# A nanobody against a Leptospira PF04255 family protein, swap by swap

Target, a PF04255 family protein from Leptospira, or possibly one domain of it: MNKNEFTSIEVIPGYLGGKPFIKGTGVRVSEILDLLLAGISRKGILREYPGICNHDIDSAVSFLEAKLEMARQSQYTHEKVS

Starting nanobody (VHH): QVQLVESGGGLVQAGGSLRLSCAASGSLYVISAMGWYRQAPGKQRELVAAIYNDGEIEYADSVKGRFTLSRDNAKNTVYLQMNSLKPEDTAVYYCNVEDLREYWGQGTQVTVSS

Predicted structure:
């Protein structure tokens, strides 16, 4: 149950292009993941987006992990996790 | 899943030296920080030293000049060289690694006798 429920994350059709974002903020999950994948420390991320917390970063990681797992199960030859 | 292997703790007399190591392995994407925290009985956990992806190294004021943090990127391993040890350095030392998630070692006891 908890792995499929990202408690910090909301998707609202027509809002922010329907992209996932952190509840109560305008911060999209992709913005957090871009910093994480660029190797920016949690201290640096929280400085960039002071309205989010460590739990929100954890939720963004859980979202990424779920997307990667679905892609891995569906296709091997067309998508590579980078 | 990520595994942290810590080693190097023990009992040493004041003025002595110890070297801690922590090797990270498993499903790592991009390590953004590696370092050491410590916790003495009845006290809050505190940063000792951390090295960040940009090469910056941060030390607690209480250990500057005595402790040196280094990293072997090929082995995803950090080393803490602790010189001129004082009884006040007595604590459990925890390895901390930030990848996408935050990971902590099991802790290693460092005891400095007077």
């Amino acid at each position: 149950m908890n792995k499929n429920e990202f408690t910090s994350i909301e998707v609202i059709p027509g809002y922010l292009g329907g992209k996932p974002f952190i509840k109560g903020t305008g911060v999209r999950v992709s913005e957090i993941l871009d910093l994480l994948l660029a190797g920016i420390s949690r201290k640096g991320i929280l400085r960039e987006y002071p309205g989010i917390c460590n739990h929100d970063i954890d939720s963004a990681v859980s979202f990424l992990e779920a997307k990667l797992e679905m892609a891995r199960q569906s296709q091997y030859t067309h998508e590579k996790v980078s | 899943q990520v595994q942290l292997v810590e080693s190097g703790g023990g009992l040493v007399q004041a003025g002595g030296s110890l070297r801690l190591s922590c090797a990270a392995s498993g499903s790592l994407y991009v390590i953004s920080a590696m370092g050491w925290y410590r916790q003495a009985p009845g006290k809050q956990r505190e940063l000792v030293a951390a090295i960040y992806n940009d090469g910056e190294i941060e030390y607690a004021d209480s250990v500057k000049g005595r402790f040196t943090l280094s990293r072997d990127n090929a082995k995803n391993t950090v080393y803490l060289q602790m010189n001129s040890l004082k009884p006040e350095d007595t604590a459990v030392y925890y390895c901390n690694v930030e990848d996408l998630r935050e990971y902590w070692g099991q802790g290693t006891q460092v005891t400095v006798s007077s």

The site spans a short target loop, Gly39 to Ser41, and the helical residues around it. Leu36, Leu37 and Val61 offer hydrophobic surface, while Arg42, Lys43, Ser62 and Glu65 offer charges and hydrogen bonds. In the starting complex, the binder's CDR1 lies over the loop, CDR2 meets Ser41 and Lys43, and CDR3 reaches from Arg42 to Glu65.

Every structure here is computed, and each verdict rests on a prediction of the interface, with no affinity measured. Residues are numbered sequentially along each chain, without an antibody numbering scheme. Each mutant is compared with the working design, the best so far.

## S32Y/Y52Q/L100I

This mutant is predicted to bind far worse than the starting design. Originally, binder Ser32 lies along the target loop, Tyr52 rests against target Ser41, and Leu100 covers target Leu36 and Val61. After the swaps, the nanobody cannot be placed reliably. A tyrosine may crowd the loop where a serine fits, but any of the three changes could be responsible.

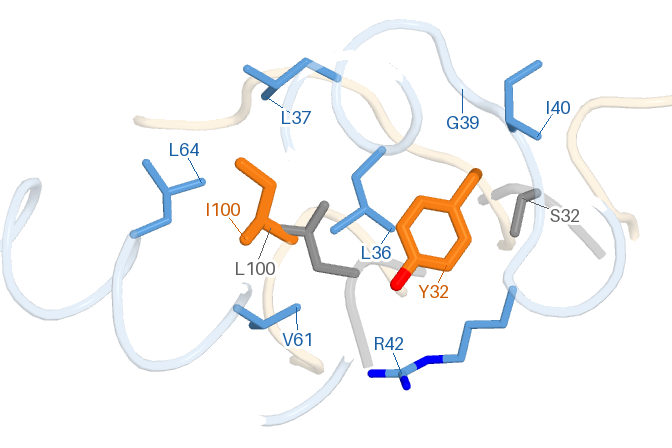
L100I and S32Y are shown near target Leu36, Gly39, Ile40 and Val61, with old side chains in gray, new ones in orange and target residues in blue. Here and below, any dashes link polar atoms that lie close in one sampled model; the discussion ignores those that don't recur across predictions.

## Y29L/S32E/E58D

Predicted binding is much weaker with these swaps, so the starting design stays. In it, binder Tyr29 only grazes target Leu68, Ser32 sits against the loop, and Glu58 forms a salt bridge with target Lys43. Aspartate keeps the charge at 58 but may fall short of the lysine, while glutamate at 32 adds bulk and charge beside the loop. Both ideas are inferences, since the mutant has no dependable docked structure.

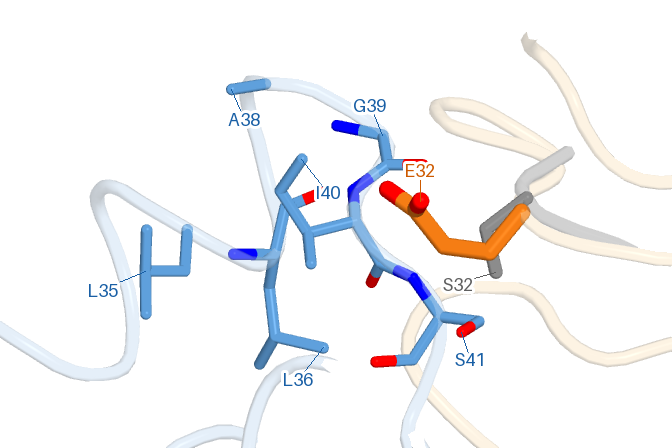
S32E is laid onto the earlier design's pose beside target Leu36, Ala38, Gly39, Ile40 and Ser41.

## V30I/N53R

This pair comes out ahead in the prediction and becomes the working design. In CDR2, Asn53 hardly reaches target Ala38 and Gly39, whereas the longer Arg53 settles against Gly39. In CDR1, Val30 touches target Leu37 and Gly39. Ile30 keeps only Gly39, and its neighbor Tyr29 takes up Leu37. Glycine leaves its backbone accessible, so covering it more fully may help, though neither swap is tested alone.

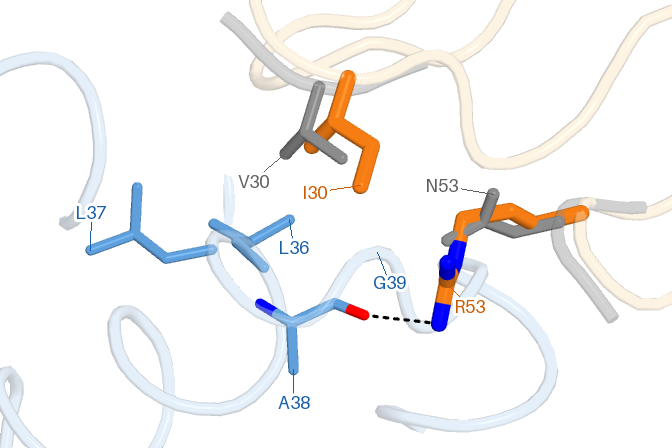
V30I and N53R are shown with target Leu36, Leu37, Ala38 and Gly39.

## Y29G/Y52L/R101I

By the model, this mutant is far less likely to bind, and it is dropped. It removes the binder's aromatic rings from target Leu37 and Ser41. It also removes Arg101 of CDR3, which lies against target Val61, hydrogen bonds to Ser62 and pairs with Glu65. An isoleucine side chain can make neither polar interaction. No trustworthy complex emerges, and the three losses cannot be weighed separately.

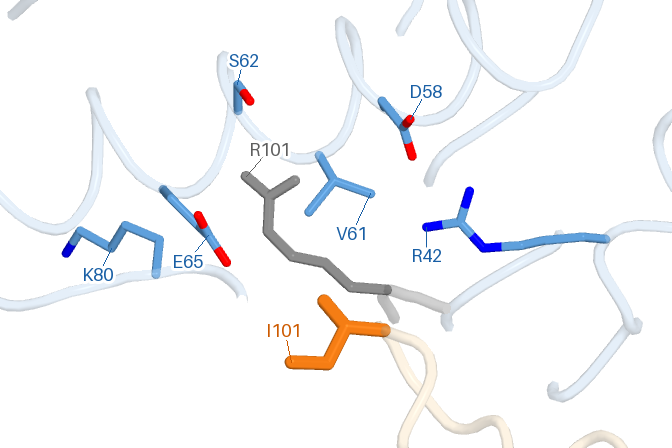
R101I is shown among target Arg42, Asp58, Val61, Ser62 and Glu65.

## S32R/Y52N

Together these swaps are predicted to impair binding severely. In the working design, binder Ser32 meets target Gly39 and Tyr52 meets target Ser41, but the mutant's position is uncertain. Arginine may be too large for the space by the loop, and asparagine offers less surface than a tyrosine ring. Neither is kept.

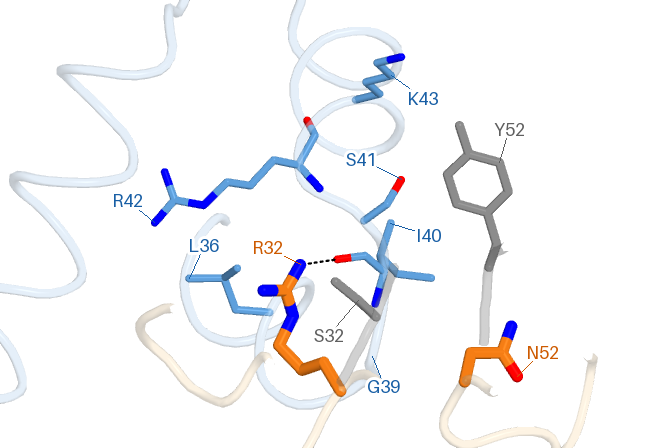
S32R and Y52N are shown by target Gly39, Ile40, Ser41, Arg42 and Lys43.

## R101Y

This single swap comes out far behind in the prediction. Binder Tyr101 still touches target Val61, and it both contacts and hydrogen bonds to Glu65. Gone are the arginine's salt bridge to Glu65 and its hydrogen bond to Ser62. A ring with a neutral hydroxyl seems a poor substitute for a flexible, positive side chain that serves both partners, and Arg101 stays.

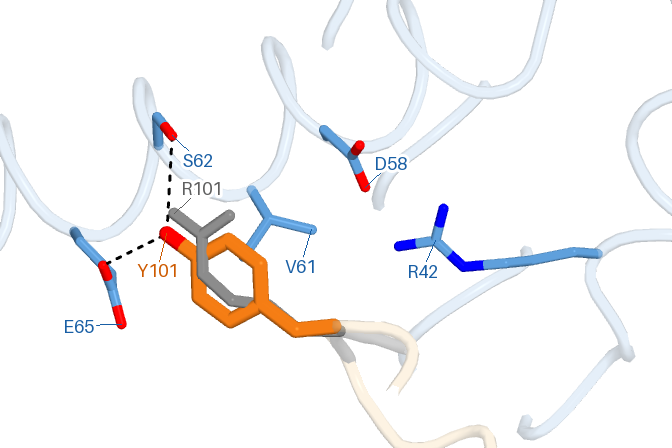
R101Y is shown facing target Val61, Ser62 and Glu65.

## I30D

With I30D, predicted binding is far weaker. Binder Ile30 lies against target Gly39, near the two hydrophobic leucines, while the aspartate mutant finds no convincing placement. A likely cause is the cost of drawing a carboxylate out of water with no positive partner to meet it. The isoleucine is retained.

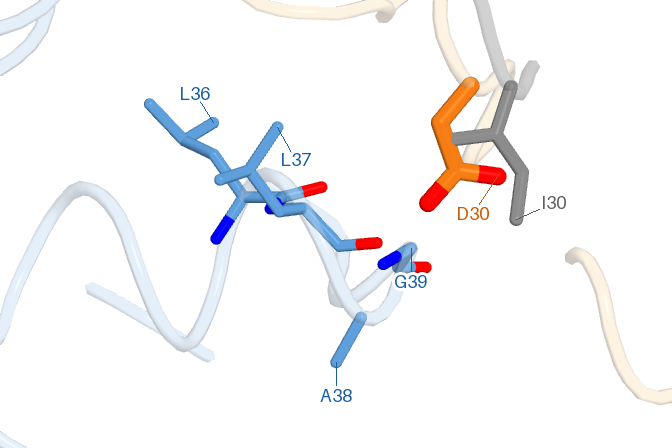
I30D is laid onto the earlier design's pose next to target Leu36, Leu37, Ala38 and Gly39.

## Y52F/R53W

This CDR2 mutant is predicted to bind much worse and is set aside. Binder Tyr52 and Arg53 contact target Ser41 and Gly39 respectively, and the contacts of their replacements cannot be read with confidence. Phenylalanine lacks only a hydroxyl, whereas tryptophan trades a flexible, charged chain for a broad, rigid ring. The second change is larger, but that does not clear the first.

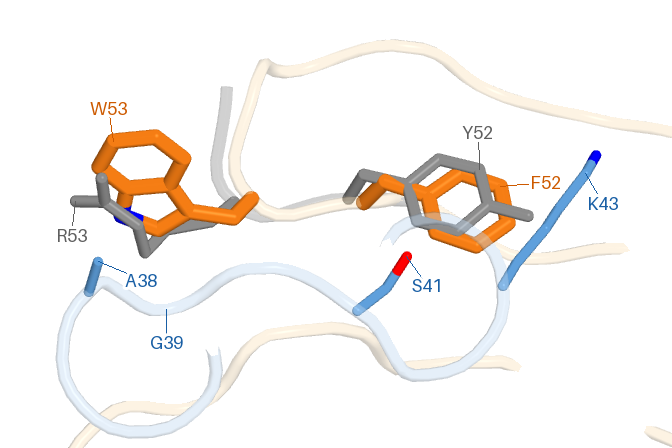
R53W and Y52F are shown with target Ala38, Gly39, Ser41 and Lys43.

## E98L

By the model, E98L makes the nanobody far less likely to bind. Glu98 in CDR3 leans on target Arg42 and hydrogen bonds to its backbone. Leucine's side chain cannot accept that bond, and the mutant has no well-defined binding mode. This suggests that the glutamate, which is kept, helps fix CDR3 in place.

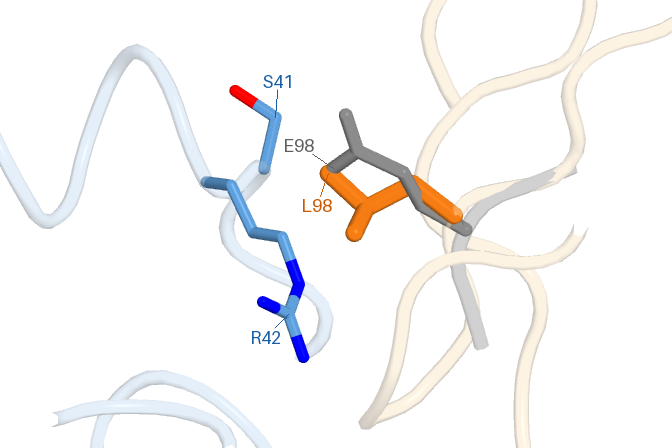
E98L is laid onto the earlier design's pose beside target Ser41 and Arg42.

## L28F/A33L/E102A

These three swaps are predicted to improve binding, and all enter the working design. Binder position 28 makes no consistent target contact before or after, and position 33 only brushes target Ser41 either way. Glu102 rests on target Arg42, which Ala102 scarcely reaches here. Meanwhile, the contact with target Leu37 passes from binder Tyr29 to Ile30. These contacts do not explain the gain.

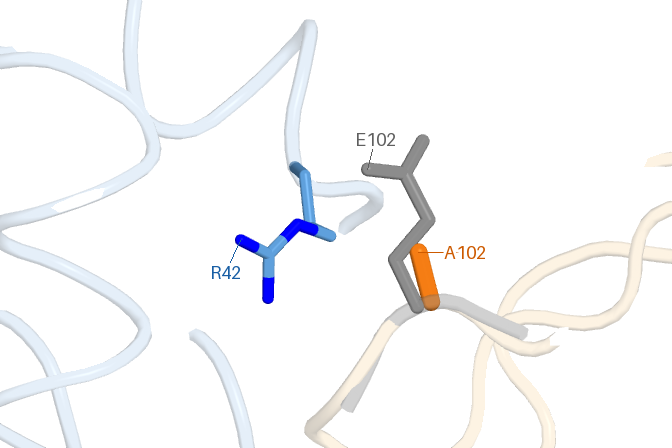
E102A is shown beside target Arg42.

## S32A/L33D/R101S

This mutant falls far behind in the prediction and is discarded. Serine is probably too short to repeat what binder Arg101 does at target Val61, Ser62 and Glu65. The binder also loses a hydroxyl beside target Gly39 and gains a negative charge near Ser41. With no reliable complex to inspect, losing the arginine is a plausible cause but may not be the only one.

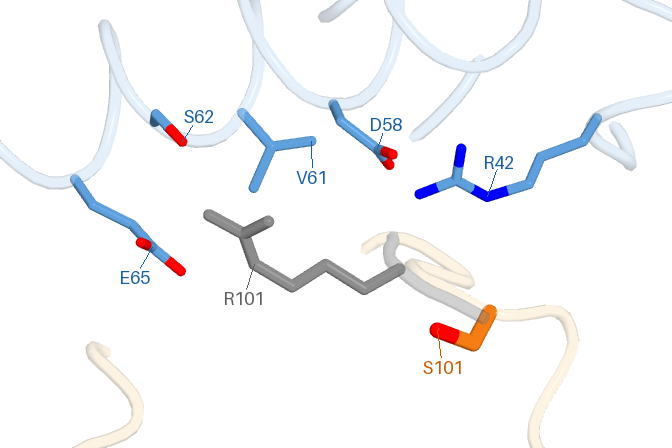
R101S is shown with target Arg42, Asp58, Val61, Ser62 and Glu65.

## L100M/R101I

Predicted binding is much weaker for this CDR3 pair, so the working design stands. Binder Leu100 normally meets target Leu36 and Val61 and hydrogen bonds through its backbone to Arg42. Methionine could in principle do likewise, whereas isoleucine gives up the polar contacts of Arg101. The mutant's placement is unresolved, and it says little about methionine alone.

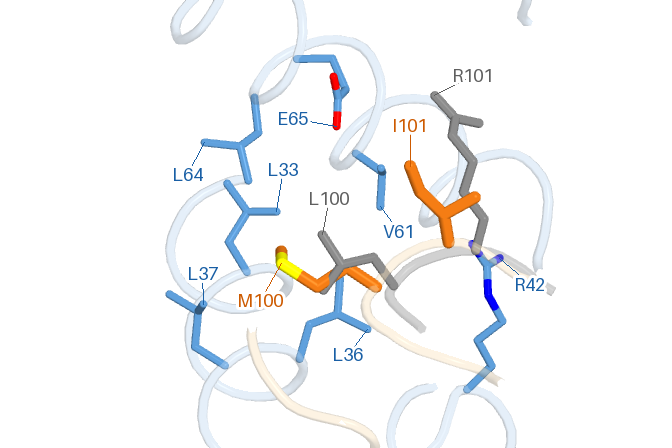
L100M and R101I are shown near target Leu36, Leu37, Val61, Leu64 and Glu65.

## L100F

L100F is predicted to bind better and is carried forward. Binder Phe100 keeps the leucine's contacts with target Leu36 and Val61 and its backbone hydrogen bond to Arg42, and it also reaches Leu37 and Leu64. The larger ring appears to fill this hydrophobic patch more completely. Elsewhere, binder Tyr29 gains a hydrogen bond to target Glu65, and Ile30 loses touch with target Gly39.

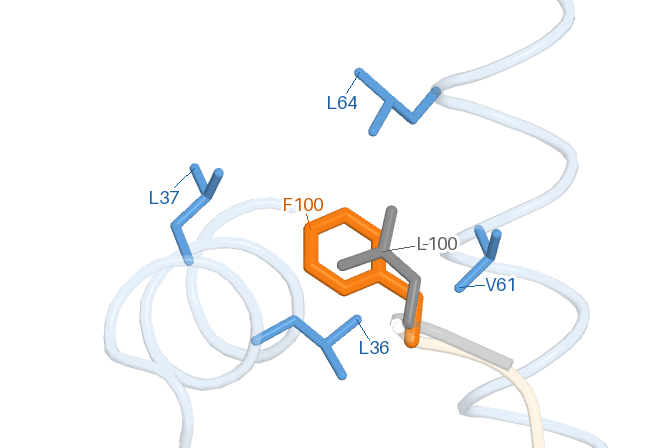
L100F is shown against target Leu36, Leu37, Val61 and Leu64.

## E58Q/F100W/R101Y

This combination is predicted to impair binding greatly and is not adopted. It removes the binder's charges from both salt bridges, to target Lys43 and Glu65, and enlarges the ring at the hydrophobic patch. No credible docking results. Since R101Y alone carries a large predicted penalty, the effects of Gln58 and Trp100 remain open.

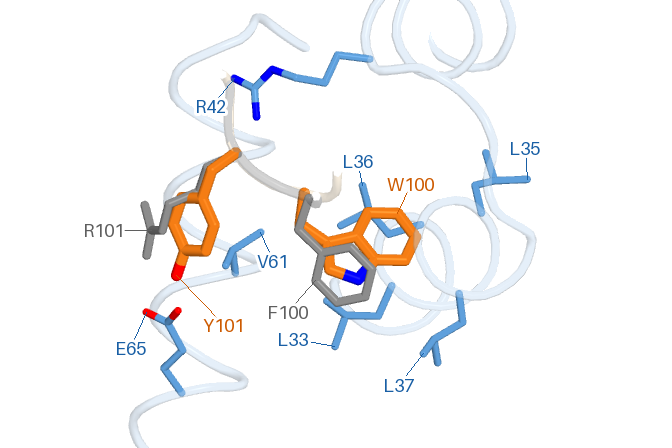
F100W and R101Y are laid onto the earlier design's pose near target Leu36, Leu37, Arg42, Val61 and Glu65.

## I30M

I30M leaves predicted binding about the same. Binder Met30 keeps the isoleucine's contact with target Leu37 and adds Gly39, so an extra contact need not bring a gain. Either hydrophobic side chain seems to suit this spot, in contrast to aspartate. The working design keeps Ile30.

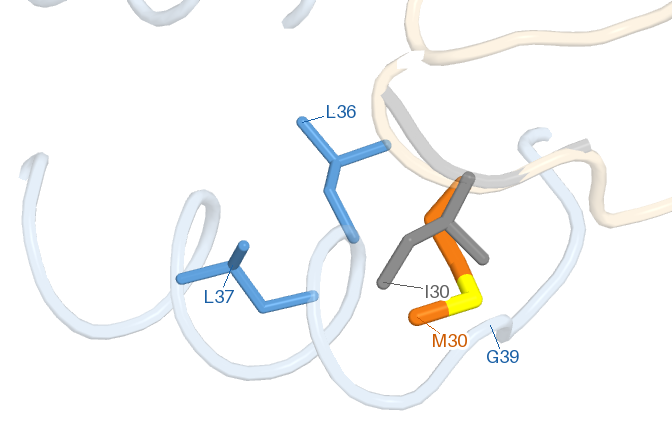
I30M is shown with target Leu36, Leu37 and Gly39.

## R101F

This mutant is predicted to bind far worse, so Arg101 remains. Phenylalanine might cover target Val61, but it offers neither a hydrogen bond to Ser62 nor a charge for Glu65. Unlike the tyrosine mutant, it cannot be positioned with confidence, which supports the inference that this position needs polar interactions.

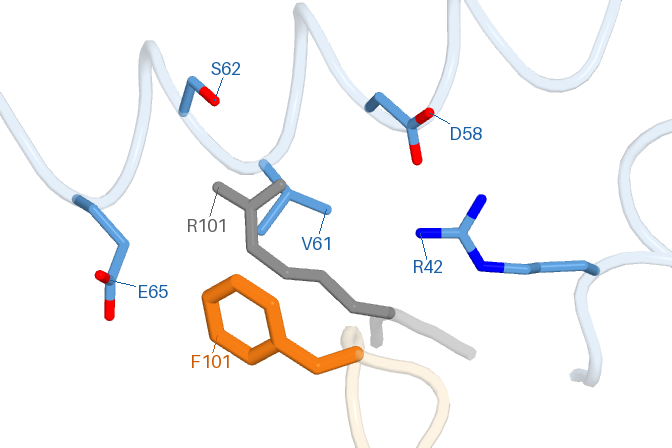
R101F is shown among target Arg42, Asp58, Val61, Ser62 and Glu65.

## The resulting design: L28F/V30I/A33L/N53R/L100F/E102A

The best design overall is the one reached with L100F. It is predicted to bind far better than the start, with a confidently modelled interface.

Final sequence: QVQLVESGGGLVQAGGSLRLSCAASGSFYIISLMGWYRQAPGKQRELVAAIYRDGEIEYADSVKGRFTLSRDNAKNTVYLQMNSLKPEDTAVYYCNVEDFRAYWGQGTQVTVSS

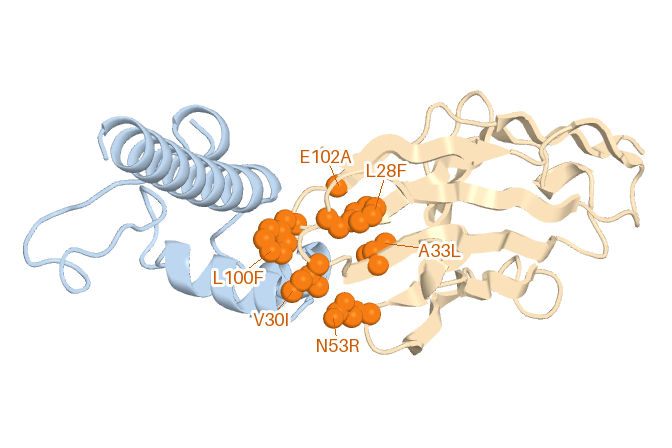
The whole final complex is shown with the target in pale blue, the binder in pale orange and the side chains that differ from the start as orange spheres.

## What the predictions favor at this site

The clearest preferences lie in CDR3, where single swaps isolate them. The predictions favor glutamate at binder position 98 to engage the backbone of target Arg42, and phenylalanine at 100 to cover target Leu36, Leu37, Val61 and Leu64. At 101 they favor arginine, which spans target Val61, Ser62 and Glu65. Every mutant lacking it is predicted to bind far worse.

In CDR1, they favor a hydrophobic residue such as isoleucine or methionine at 30, beside target Leu37. The final binder also places Tyr29 at target Glu65, a small Ser32 at Gly39, Tyr52 against Ser41 with a hydrogen bond to Lys43, and Glu58 in a salt bridge with that lysine. These four are worth keeping, though they are only ever changed alongside other residues. The same caution applies to the adopted Phe28, Leu33, Arg53 and Ala102, the last of which rests on target Arg42 in the final model.

The predictions argue against aspartate at binder position 30, leucine at 98 and a neutral aromatic ring at 101. With less certainty, they also discourage bulky side chains at 32 and replacing Tyr52.